The starting design was an antibody Fv modelled against a DUF1364 domain-containing protein from Ralstonia mannitolilytica. It sat across the target's loops and neighbouring helices, with both the heavy chain (HC) and the light chain (LC) making contact.

Target sequence: MTYRDRKLLSVIHELPCMNCGIHGMTQAAHRNEGKGMGIKTSDALVAALCVDCHRELDSGKNWLREERRDFWNRMYVKTMQQLIERGLIEVAK

Starting design: VH: EVQLVESGGGLVQPGRSLKLSCLASGSTSNIFYMKWIRQAPGKGLEWVASIDEDGDDKYYADTVKGRFTISRDNARNTLYLQMTSLRSEDTALYYCAADLFGGGGKAEEFWGPGTVVTVSS VL: EIVLTQSPTTMAASPGEKVTLNCLASSSVNLITWYQQKSGASPKLWIYGTSKLASGVPNRFSGSGSGTSYSLAISSMEAEDVATYYCLHHSFSNNLTFGAGTKLELK

A model of the two together, with the target as the first chain:
């Protein structure tokens, strides 16, 4: 069972882009781990990226696989840091 | 809200250095990215440099790479621009701008009044 | 890198007229930001995410576009709308490019 959380994704869409800092068209960029499977990963594994940054990550032609993964990981770390530090998610009591 | 005040501008000769400061006050905990934008007299806006919230990532316009260094001190709520090897084309009003980490997906951005840099023989 | 071409360079409009300012990108983008700058003042964020109005921006303003062609429109010109308007693109590599601006005047 893959974790799905519409409320979390709604929060992600309201964040600034973790790459460029702009608001307005932020998407939930899921981790692309499904090697040959086509299965969408957990909603817990999303980075906040605007449409232009997300498009470049997914469709940019000059990326090595490792560069693509490393960039997504960096954006994910920033996303989780902001979610927690801004009080947008919190530890259950 | 957030107020930004730049300082450190002045008249200098080509090849010299200046360090600009931008002090943020008010509700500064929400500041995210910060930027320097300049405007030559009678001209349009030109981006100079940007820095992320933690100061880990810094970005520069091609026209200033290798000569200018952006930095921030979050404990002092201050953004800096160290300018070296100044040229006449660096003459401009330098604005500090701050993006806020806006709640509810609304973008907010604050700009200072700018500090004048004049590079002339 | 992306070049933004704004047209016209200068425009005059009478009160009540519809105004359209154009921003042409040298290659396809998805997001354009607009700034308003009044004479003697710092720029203000005006439209972000191509079509979202910044706080305090009157509803007579709108933003639209896709691909290479973007615009800022004013449904009914008012005297307070006199300003220079800049479009901006923020690239993936965090290079920010401004257009040269359109100066909007009252006719």
């Amino acid at each position: 069972m893959t974790y799905r959380d519409r409320k979390l994704l709604s929060v992600i869409h309201e964040l600034p882009c973790m790459n460029c800092g702009i608001h307005g068209m932020t998407q939930a960029a899921h981790r692309n781990e499904g090697k040959g499977m086509g299965i969408k990963t957990s909603d817990a594994l999303v980075a906040a990226l605007c449409v232009d940054c997300h498009r470049e990550l997914d469709s940019g032609k000059n990326w090595l696989r490792e560069e693509r993964r490393d960039f997504w990981n960096r954006m994910y770390v920033k996303t989780m840091q902001q979610l927690i530090e801004r009080g947008l998610i919190e530890v259950a009591k | 809200e957030v107020q930004l005040v730049e300082s450190g501008g002045g008249l200098v000769q080509p090849g010299r250095s200046l360090k600009l400061s931008c002090l943020a006050s008010g509700s500064t905990s929400n500041i995210f990215y910060m930027k320097w934008i300049r405007q030559a007299p009678g001209k349009g806006l030109e981006w100079v440099a940007s820095i992320d919230e933690d100061g880990d990532d810094k970005y520069y316009a091609d026209t200033v790479k290798g000569r200018f260094t952006i930095s921030r001190d979050n404990a002092r709520n201050t953004l800096y621009l160290q300018m070296t090897s100044l040229r006449s084309e660096d003459t401009a009003l330098y604005y500090c701008a701050a993006d806020l980490f806006g709640g509810g997906g609304k973008a907010e951005e604050f700009w200072g009044p700018g500090t004048v840099v004049t590079v002339s023989s | 890198e992306i070049v933004l071409t704004q047209s016209p360079t200068t425009m005059a409009a009478s009160p009540g007229e519809k105004v359209t300012l154009n921003c042409l990108a040298s290659s396809s983008v998805n997001l354009i930001t607009w700034y308003q700058q009044k004479s003697g003042a710092s720029p203000k964020l005006w439209i972000y995410g191509t079509s979202k109005l910044a706080s305090g921006v009157p509803n007579r303003f709108s933003g639209s576009g896709s691909g290479t062609s973007y615009s800022l429109a004013i449904s009914s010109m008012e005297a307070e709308d006199v300003a220079t308007y800049y479009c901006l693109h923020h690239s993936f590599s965090n290079n920010l490019t401004f257009g040269a601006g359109t100066k909007l005047e009252l006719k």

All structures and outcomes here come from computational predictions assessed at the interface, and none was measured. Numbering is sequential along each chain, rather than by an antibody scheme. Binder residues carry HC or LC, and residues without a prefix are the target's.

The centre of the site was the target loop running from L15 to M25. HC F32 and HC Y33 lay along it, and HC F101, in CDR-H3, bridged from L15 and P16 to the helical residues Q82 and R86. Acidic side chains in CDR-H2 formed salt bridges with R74, K78 and R86. On the other flank, CDR-L1 met M25, C50, V51 and D52, while LC F92 rested against C53, E56, W63 and F71.

The first candidate, HC F32L, was predicted to bind the target about as well as the starting design. In CDR-H1, the phenylalanine had covered P16, M18 and G21, whereas the smaller leucine reached only P16. HC Y33 also lost its hydrogen bond to the M18 backbone, HC F101 slipped off L15 and P16, and HC E53 came close to the like-charged E85. The contacts do not explain why these changes cost so little. The starting design remained the current lead.

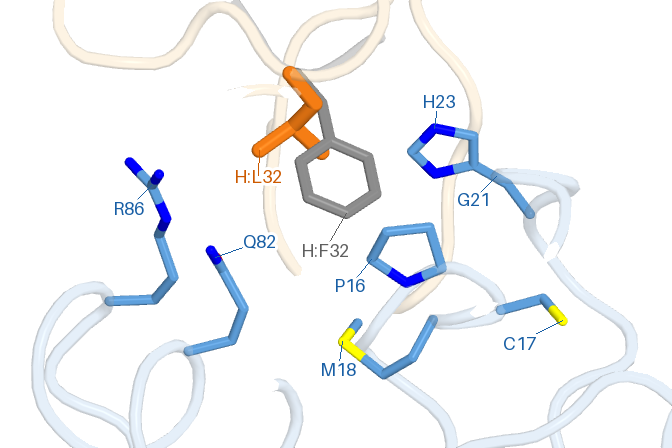
HC F32L near target P16, M18 and G21, with the old side chain in gray, the new one in orange and target residues in blue. The close-ups each come from a single predicted structure, whose polar contacts are dashed; some don't hold up in repeat predictions, and the text doesn't count them.

For HC G102L, the computed verdict on binding was no real change. This CDR-H3 glycine had made a backbone hydrogen bond to H23, and the leucine made no lasting contact with the target. The backbone of HC L100 picked up a bond to H23, which may have compensated, and HC E53 again approached E85. A hydrophobic side chain offers little when it finds no surface to bury against, and the edit was not kept.

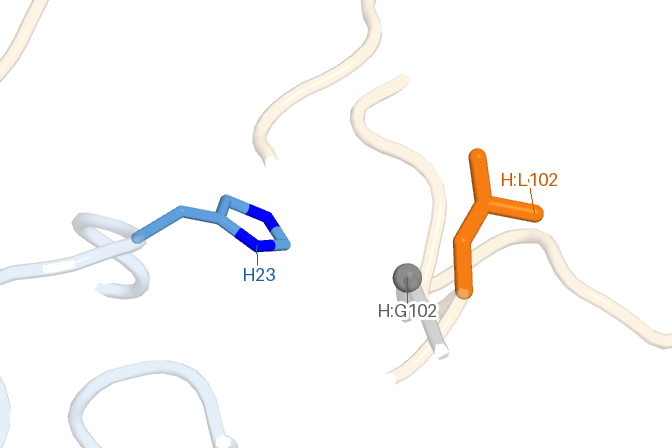
HC G102L beside target H23.

With LC L31I introduced, the prediction was an improvement in binding. The leucine, in CDR-L1, had touched M25, C50 and V51 and made a backbone hydrogen bond to D52. Isoleucine kept all of that and added close contact with I22 and D52. The two side chains are the same size, but isoleucine branches nearer the backbone, which probably suited the shape of this largely nonpolar patch. This candidate became the current lead.

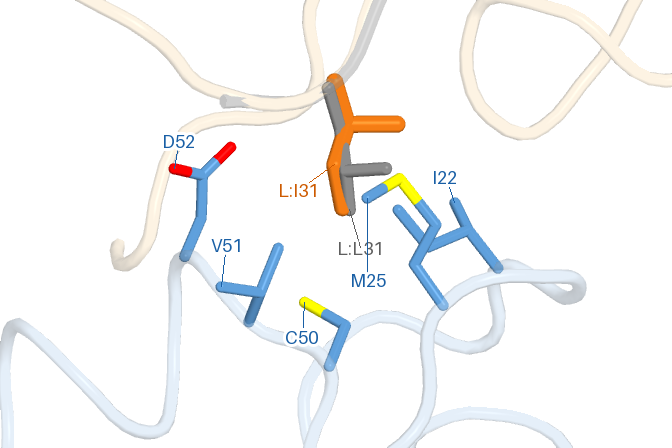
LC L31I among target I22, M25, C50, V51 and D52.

What HC G103Y did, in the model, was boost binding. The glycine in CDR-H3 had only grazed E14, while the tyrosine lay against V11, E14, L15 and L88. Next door, HC G104 gained a backbone-to-backbone hydrogen bond with E14, although LC Y48 lost contact with G24. The likely benefit was that a broad ring now covered hydrophobic surface that glycine could not reach. The edit joined LC L31I in the current lead.

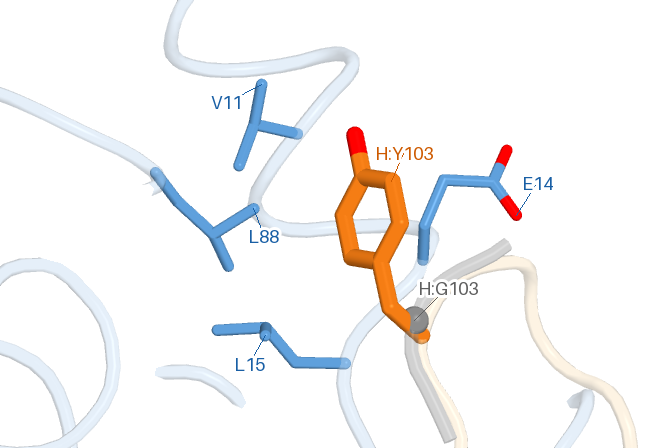
HC G103Y with target V11, E14, L15 and L88.

The HC L100F variant was expected to bind less well than the current lead. The contribution of this CDR-H3 leucine had been a backbone hydrogen bond to H23, and with phenylalanine only a glancing contact remained. HC Y33 also came away from C20, and a new hydrogen bond from HC D54 to Q81 did not make up the difference. The bulkier ring may have disturbed the loop's placement without finding any target surface of its own. Leucine stayed.

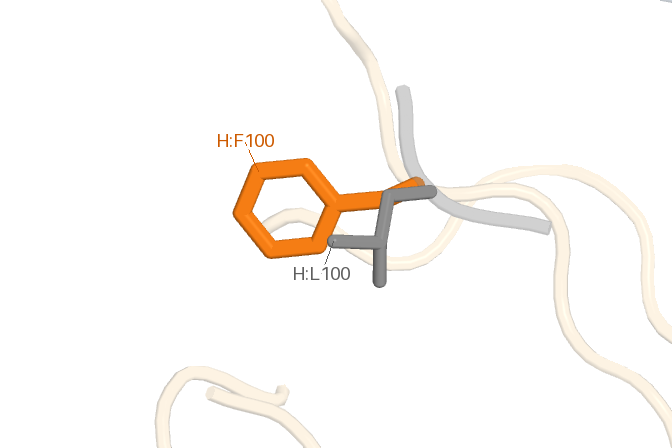
HC L100F, with no target residue close enough to be drawn.

Predicted binding held steady with LC F92W. In CDR-L3, the phenylalanine had made a backbone hydrogen bond to N19 and nestled against C53, E56, W63 and F71. Tryptophan preserved this arrangement except for the contact with F71. The site apparently accepted either aromatic ring but had no use for the extra area, so the current lead was unchanged.

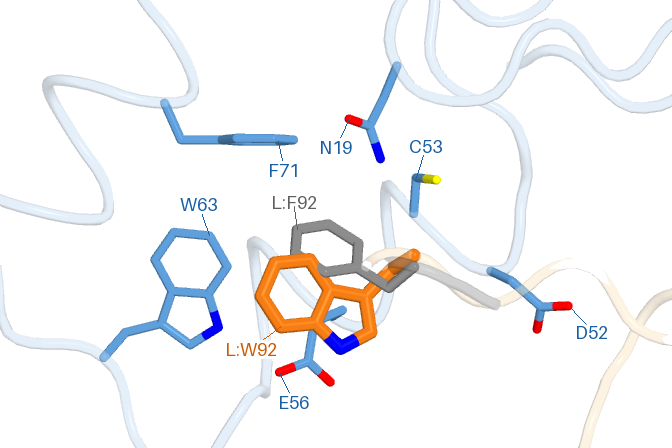
LC F92W with target N19, C53, E56, W63 and F71.

Introducing HC F101N brought a large drop in predicted binding. The phenylalanine had spanned L15, P16, Q82 and R86. Asparagine hydrogen-bonded to Q82 and still touched R86, but no longer reached L15 or P16. HC F32 and HC Y33 gained contacts with M18, while HC Y33 lost C20 and HC E53 moved near E85. A small amide was probably a poor substitute for a ring that could cover both nonpolar residues and the aliphatic stems of polar ones. The edit was dropped.

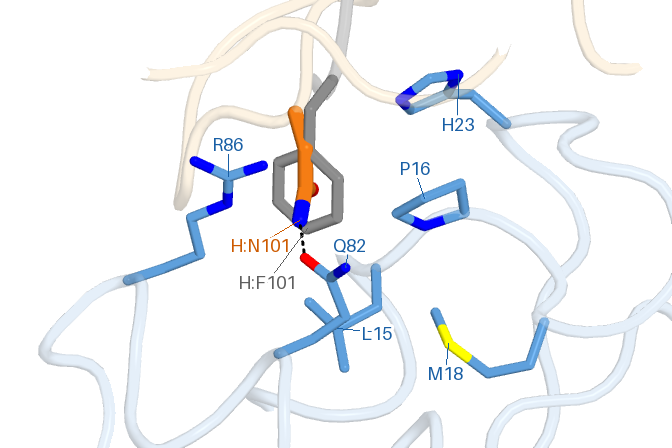
HC F101N with target L15, P16, Q82 and R86.

HC Y33S reduced computed binding. The tyrosine, in CDR-H1, had lain over C20 and G21 and hydrogen-bonded to the N19 backbone. Serine has a hydroxyl too, but it was evidently too short to hold any contact with the target. HC N30 also lost a hydrogen bond to R86, while HC D54 gained one to Q81. This suggested that the position needed enough reach to cover the target loop, and tyrosine was retained.

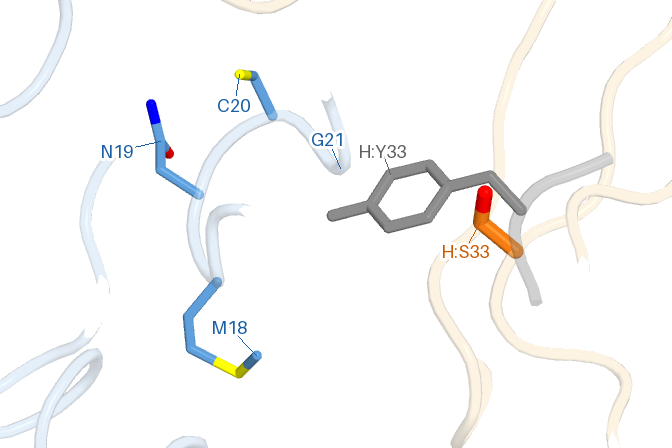
HC Y33S beside target N19, C20 and G21.

The LC N94G variant was modelled as binding about equally well. The CDR-L3 asparagine had hydrogen-bonded to the N19 backbone and touched C20, and glycine did neither. Elsewhere, hydrogen bonds appeared from HC Y33 to the M18 backbone and from HC D54 to Q81. These may have offset the loss, or the asparagine's bond may have been worth little, since a polar group must give up water to make one. The current lead stood.

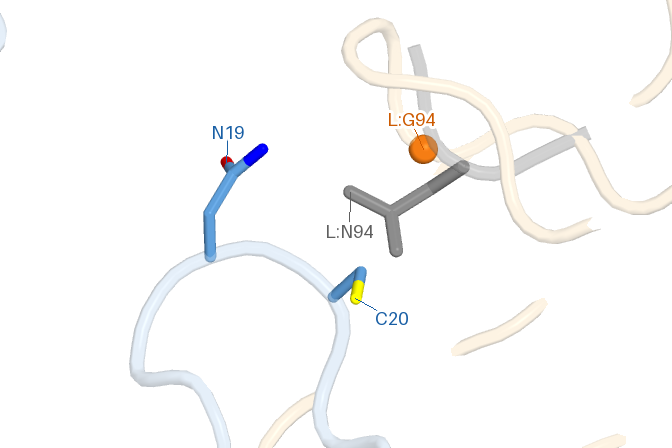
LC N94G beside target N19 and C20.

For HC F101Q, the verdict was much weaker predicted binding. Glutamine, longer than asparagine, lay against Q82 and R86 and hydrogen-bonded to R86 through both side chain and backbone. It nevertheless gave up the ring's contacts with L15 and P16. HC F32 gained M18, LC N94 lost C20, and HC E53 again neared E85. Added hydrogen bonds seemed unable to replace the aromatic surface, and the edit was not carried forward.

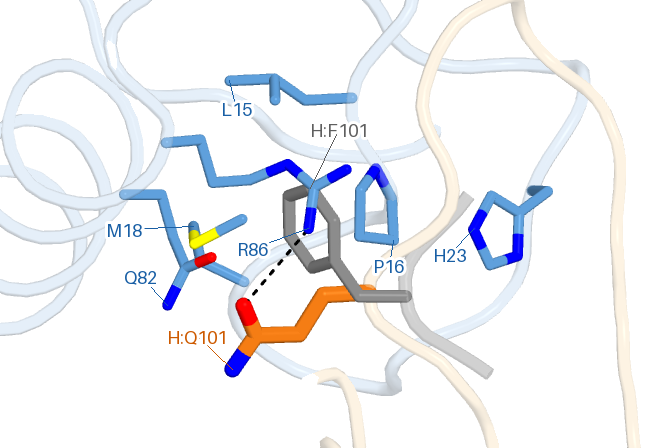
HC F101Q with target L15, P16, Q82 and R86.

With HC F101I, the model also showed a severe impairment. Isoleucine kept P16, Q82 and R86 but missed L15. CDR-H3 lost the backbone hydrogen bonds from HC G102 to H23 and from HC G104 to E14, and HC Y33 left C20. HC S29 gained a bond to R86 and HC F32 a contact with M18, while HC E53 sat near E85.

Hydrophobicity alone was therefore not enough, and the three substitutions together pointed to the size and flat shape of the ring. The missing L15 contact is unlikely to be the whole explanation, because HC F32L had removed it too, with little effect. Phenylalanine stayed in the current lead.

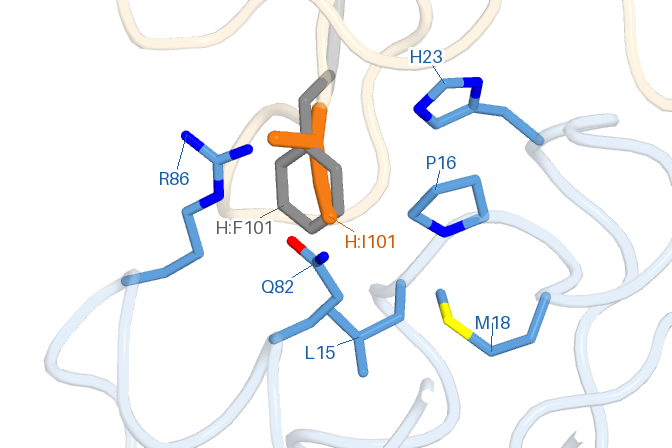
HC F101I with target L15, P16, H23, Q82 and R86.

HC D54F left predicted binding essentially as it was. The CDR-H2 aspartate had only brushed Q81, and phenylalanine settled against it with no other change at the interface. A ring resting on a single polar side chain probably buried too little nonpolar surface to matter, and the edit was not adopted.

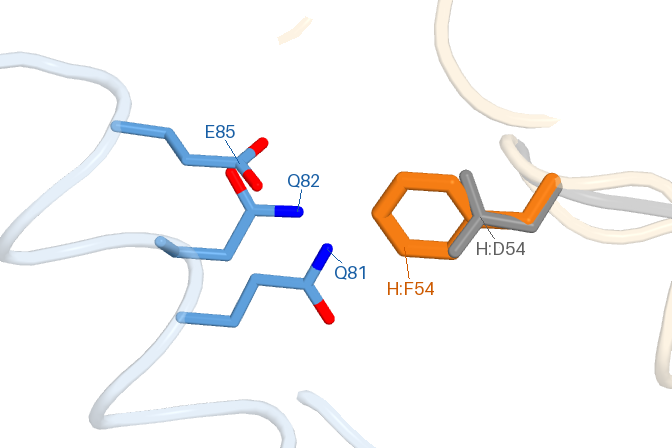
HC D54F near target Q81, Q82 and E85.

The LC I31Q variant was predicted to bind more weakly. Glutamine still touched I22 and M25, but lost the isoleucine's contacts with C50, V51 and D52, including the backbone hydrogen bond. A flexible, polar side chain seemed ill suited to a patch where leucine had served and isoleucine had done better. The current lead kept its isoleucine.

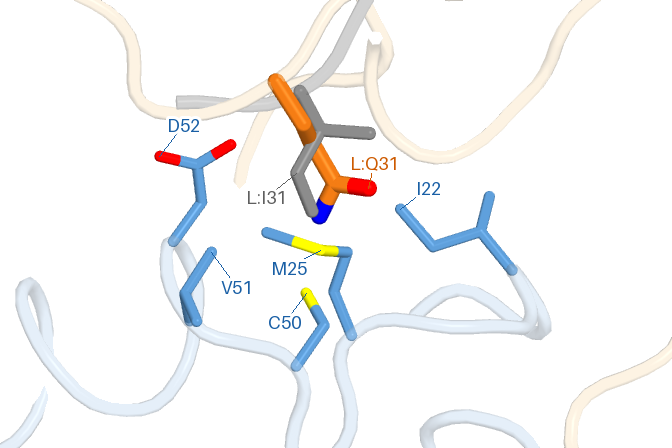
LC I31Q among target I22, M25, C50, V51 and D52.

The computed verdict for LC Y48R was a decline in binding. This framework tyrosine had rested against H23, whereas arginine only skimmed H23 and G24. LC K52 lost its contact with G24 and HC G105 its backbone bond to E14, although the LC S28 backbone gained a bond to R55. The ring probably gave the histidine a firmer surface than a flexible, charged side chain could, and the arginine found no salt bridge. The edit was discarded.

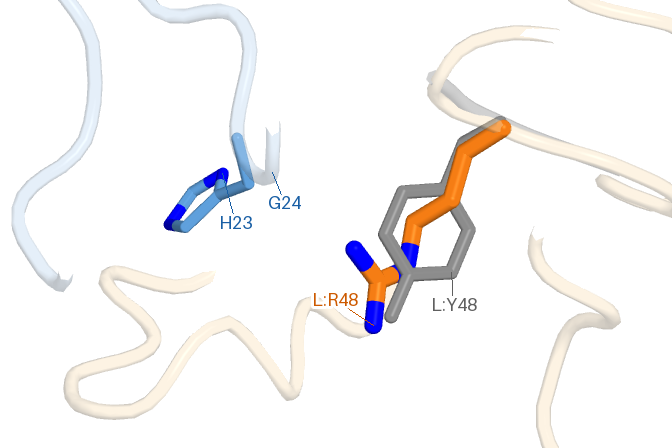
LC Y48R beside target H23 and G24.

When HC Y33W was introduced, predicted binding improved. Tryptophan gave up the tyrosine's hydrogen bond to the N19 backbone, but lay against N19 as well as C20 and G21. Its neighbour HC F32 also gained contact with H23. Taken with the serine result, this suggested that covering the loop with a broad ring mattered more than that hydrogen bond. This candidate became the current lead.

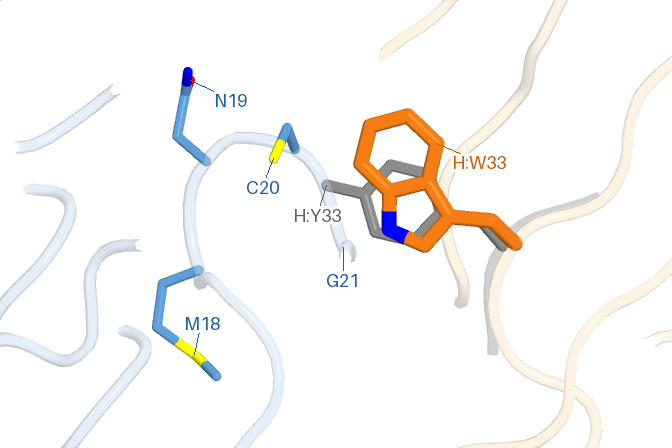
HC Y33W over target N19, C20 and G21.

The best design overall was thus LC L31I + HC G103Y + HC Y33W. It was predicted to bind far better than the starting design, and its interface was modelled with confidence.

Final design: VH: EVQLVESGGGLVQPGRSLKLSCLASGSTSNIFWMKWIRQAPGKGLEWVASIDEDGDDKYYADTVKGRFTISRDNARNTLYLQMTSLRSEDTALYYCAADLFGYGGKAEEFWGPGTVVTVSS VL: EIVLTQSPTTMAASPGEKVTLNCLASSSVNIITWYQQKSGASPKLWIYGTSKLASGVPNRFSGSGSGTSYSLAISSMEAEDVATYYCLHHSFSNNLTFGAGTKLELK

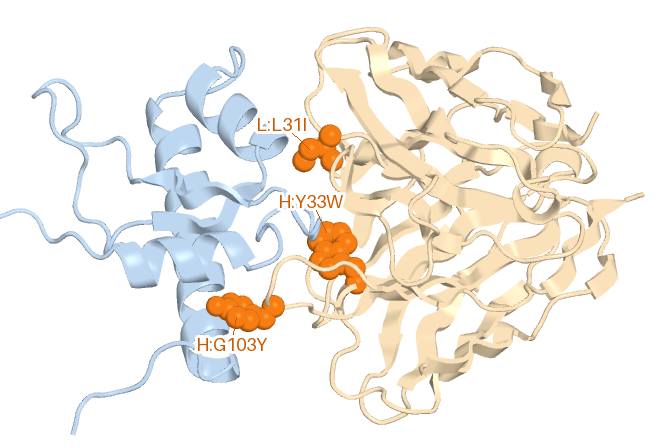
The whole final complex, with the target in pale blue, the binder in pale orange and the side chains that differ from the start as orange spheres.

For this target, the predictions favor well-fitted nonpolar side chains on and around the L15 to M25 loop. The most sensitive position tested was HC 101, where phenylalanine bridged L15 and P16 to Q82 and R86. The models also favor tryptophan at HC 33 over N19 to G21, tyrosine at HC 103 against V11, E14 and L88, and isoleucine at LC 31 among I22, M25, C50 and V51. They support keeping LC Y48 against H23, and HC L100, whose backbone bonded to the same histidine. The CDR-H2 salt bridges to K78 and R86 persisted in the final design, though their value was not tested directly.

The predictions argue against amides at HC 101 or LC 31, isoleucine at HC 101, serine at HC 33, arginine at LC 48 and phenylalanine at HC 100. HC 32, HC 54, HC 102, LC 92 and LC 94 each tolerated the one substitution tried, without gain. Extra bulk was favored only where it covered more of the target, and new hydrogen bonds did not make up for a lost, well-seated ring.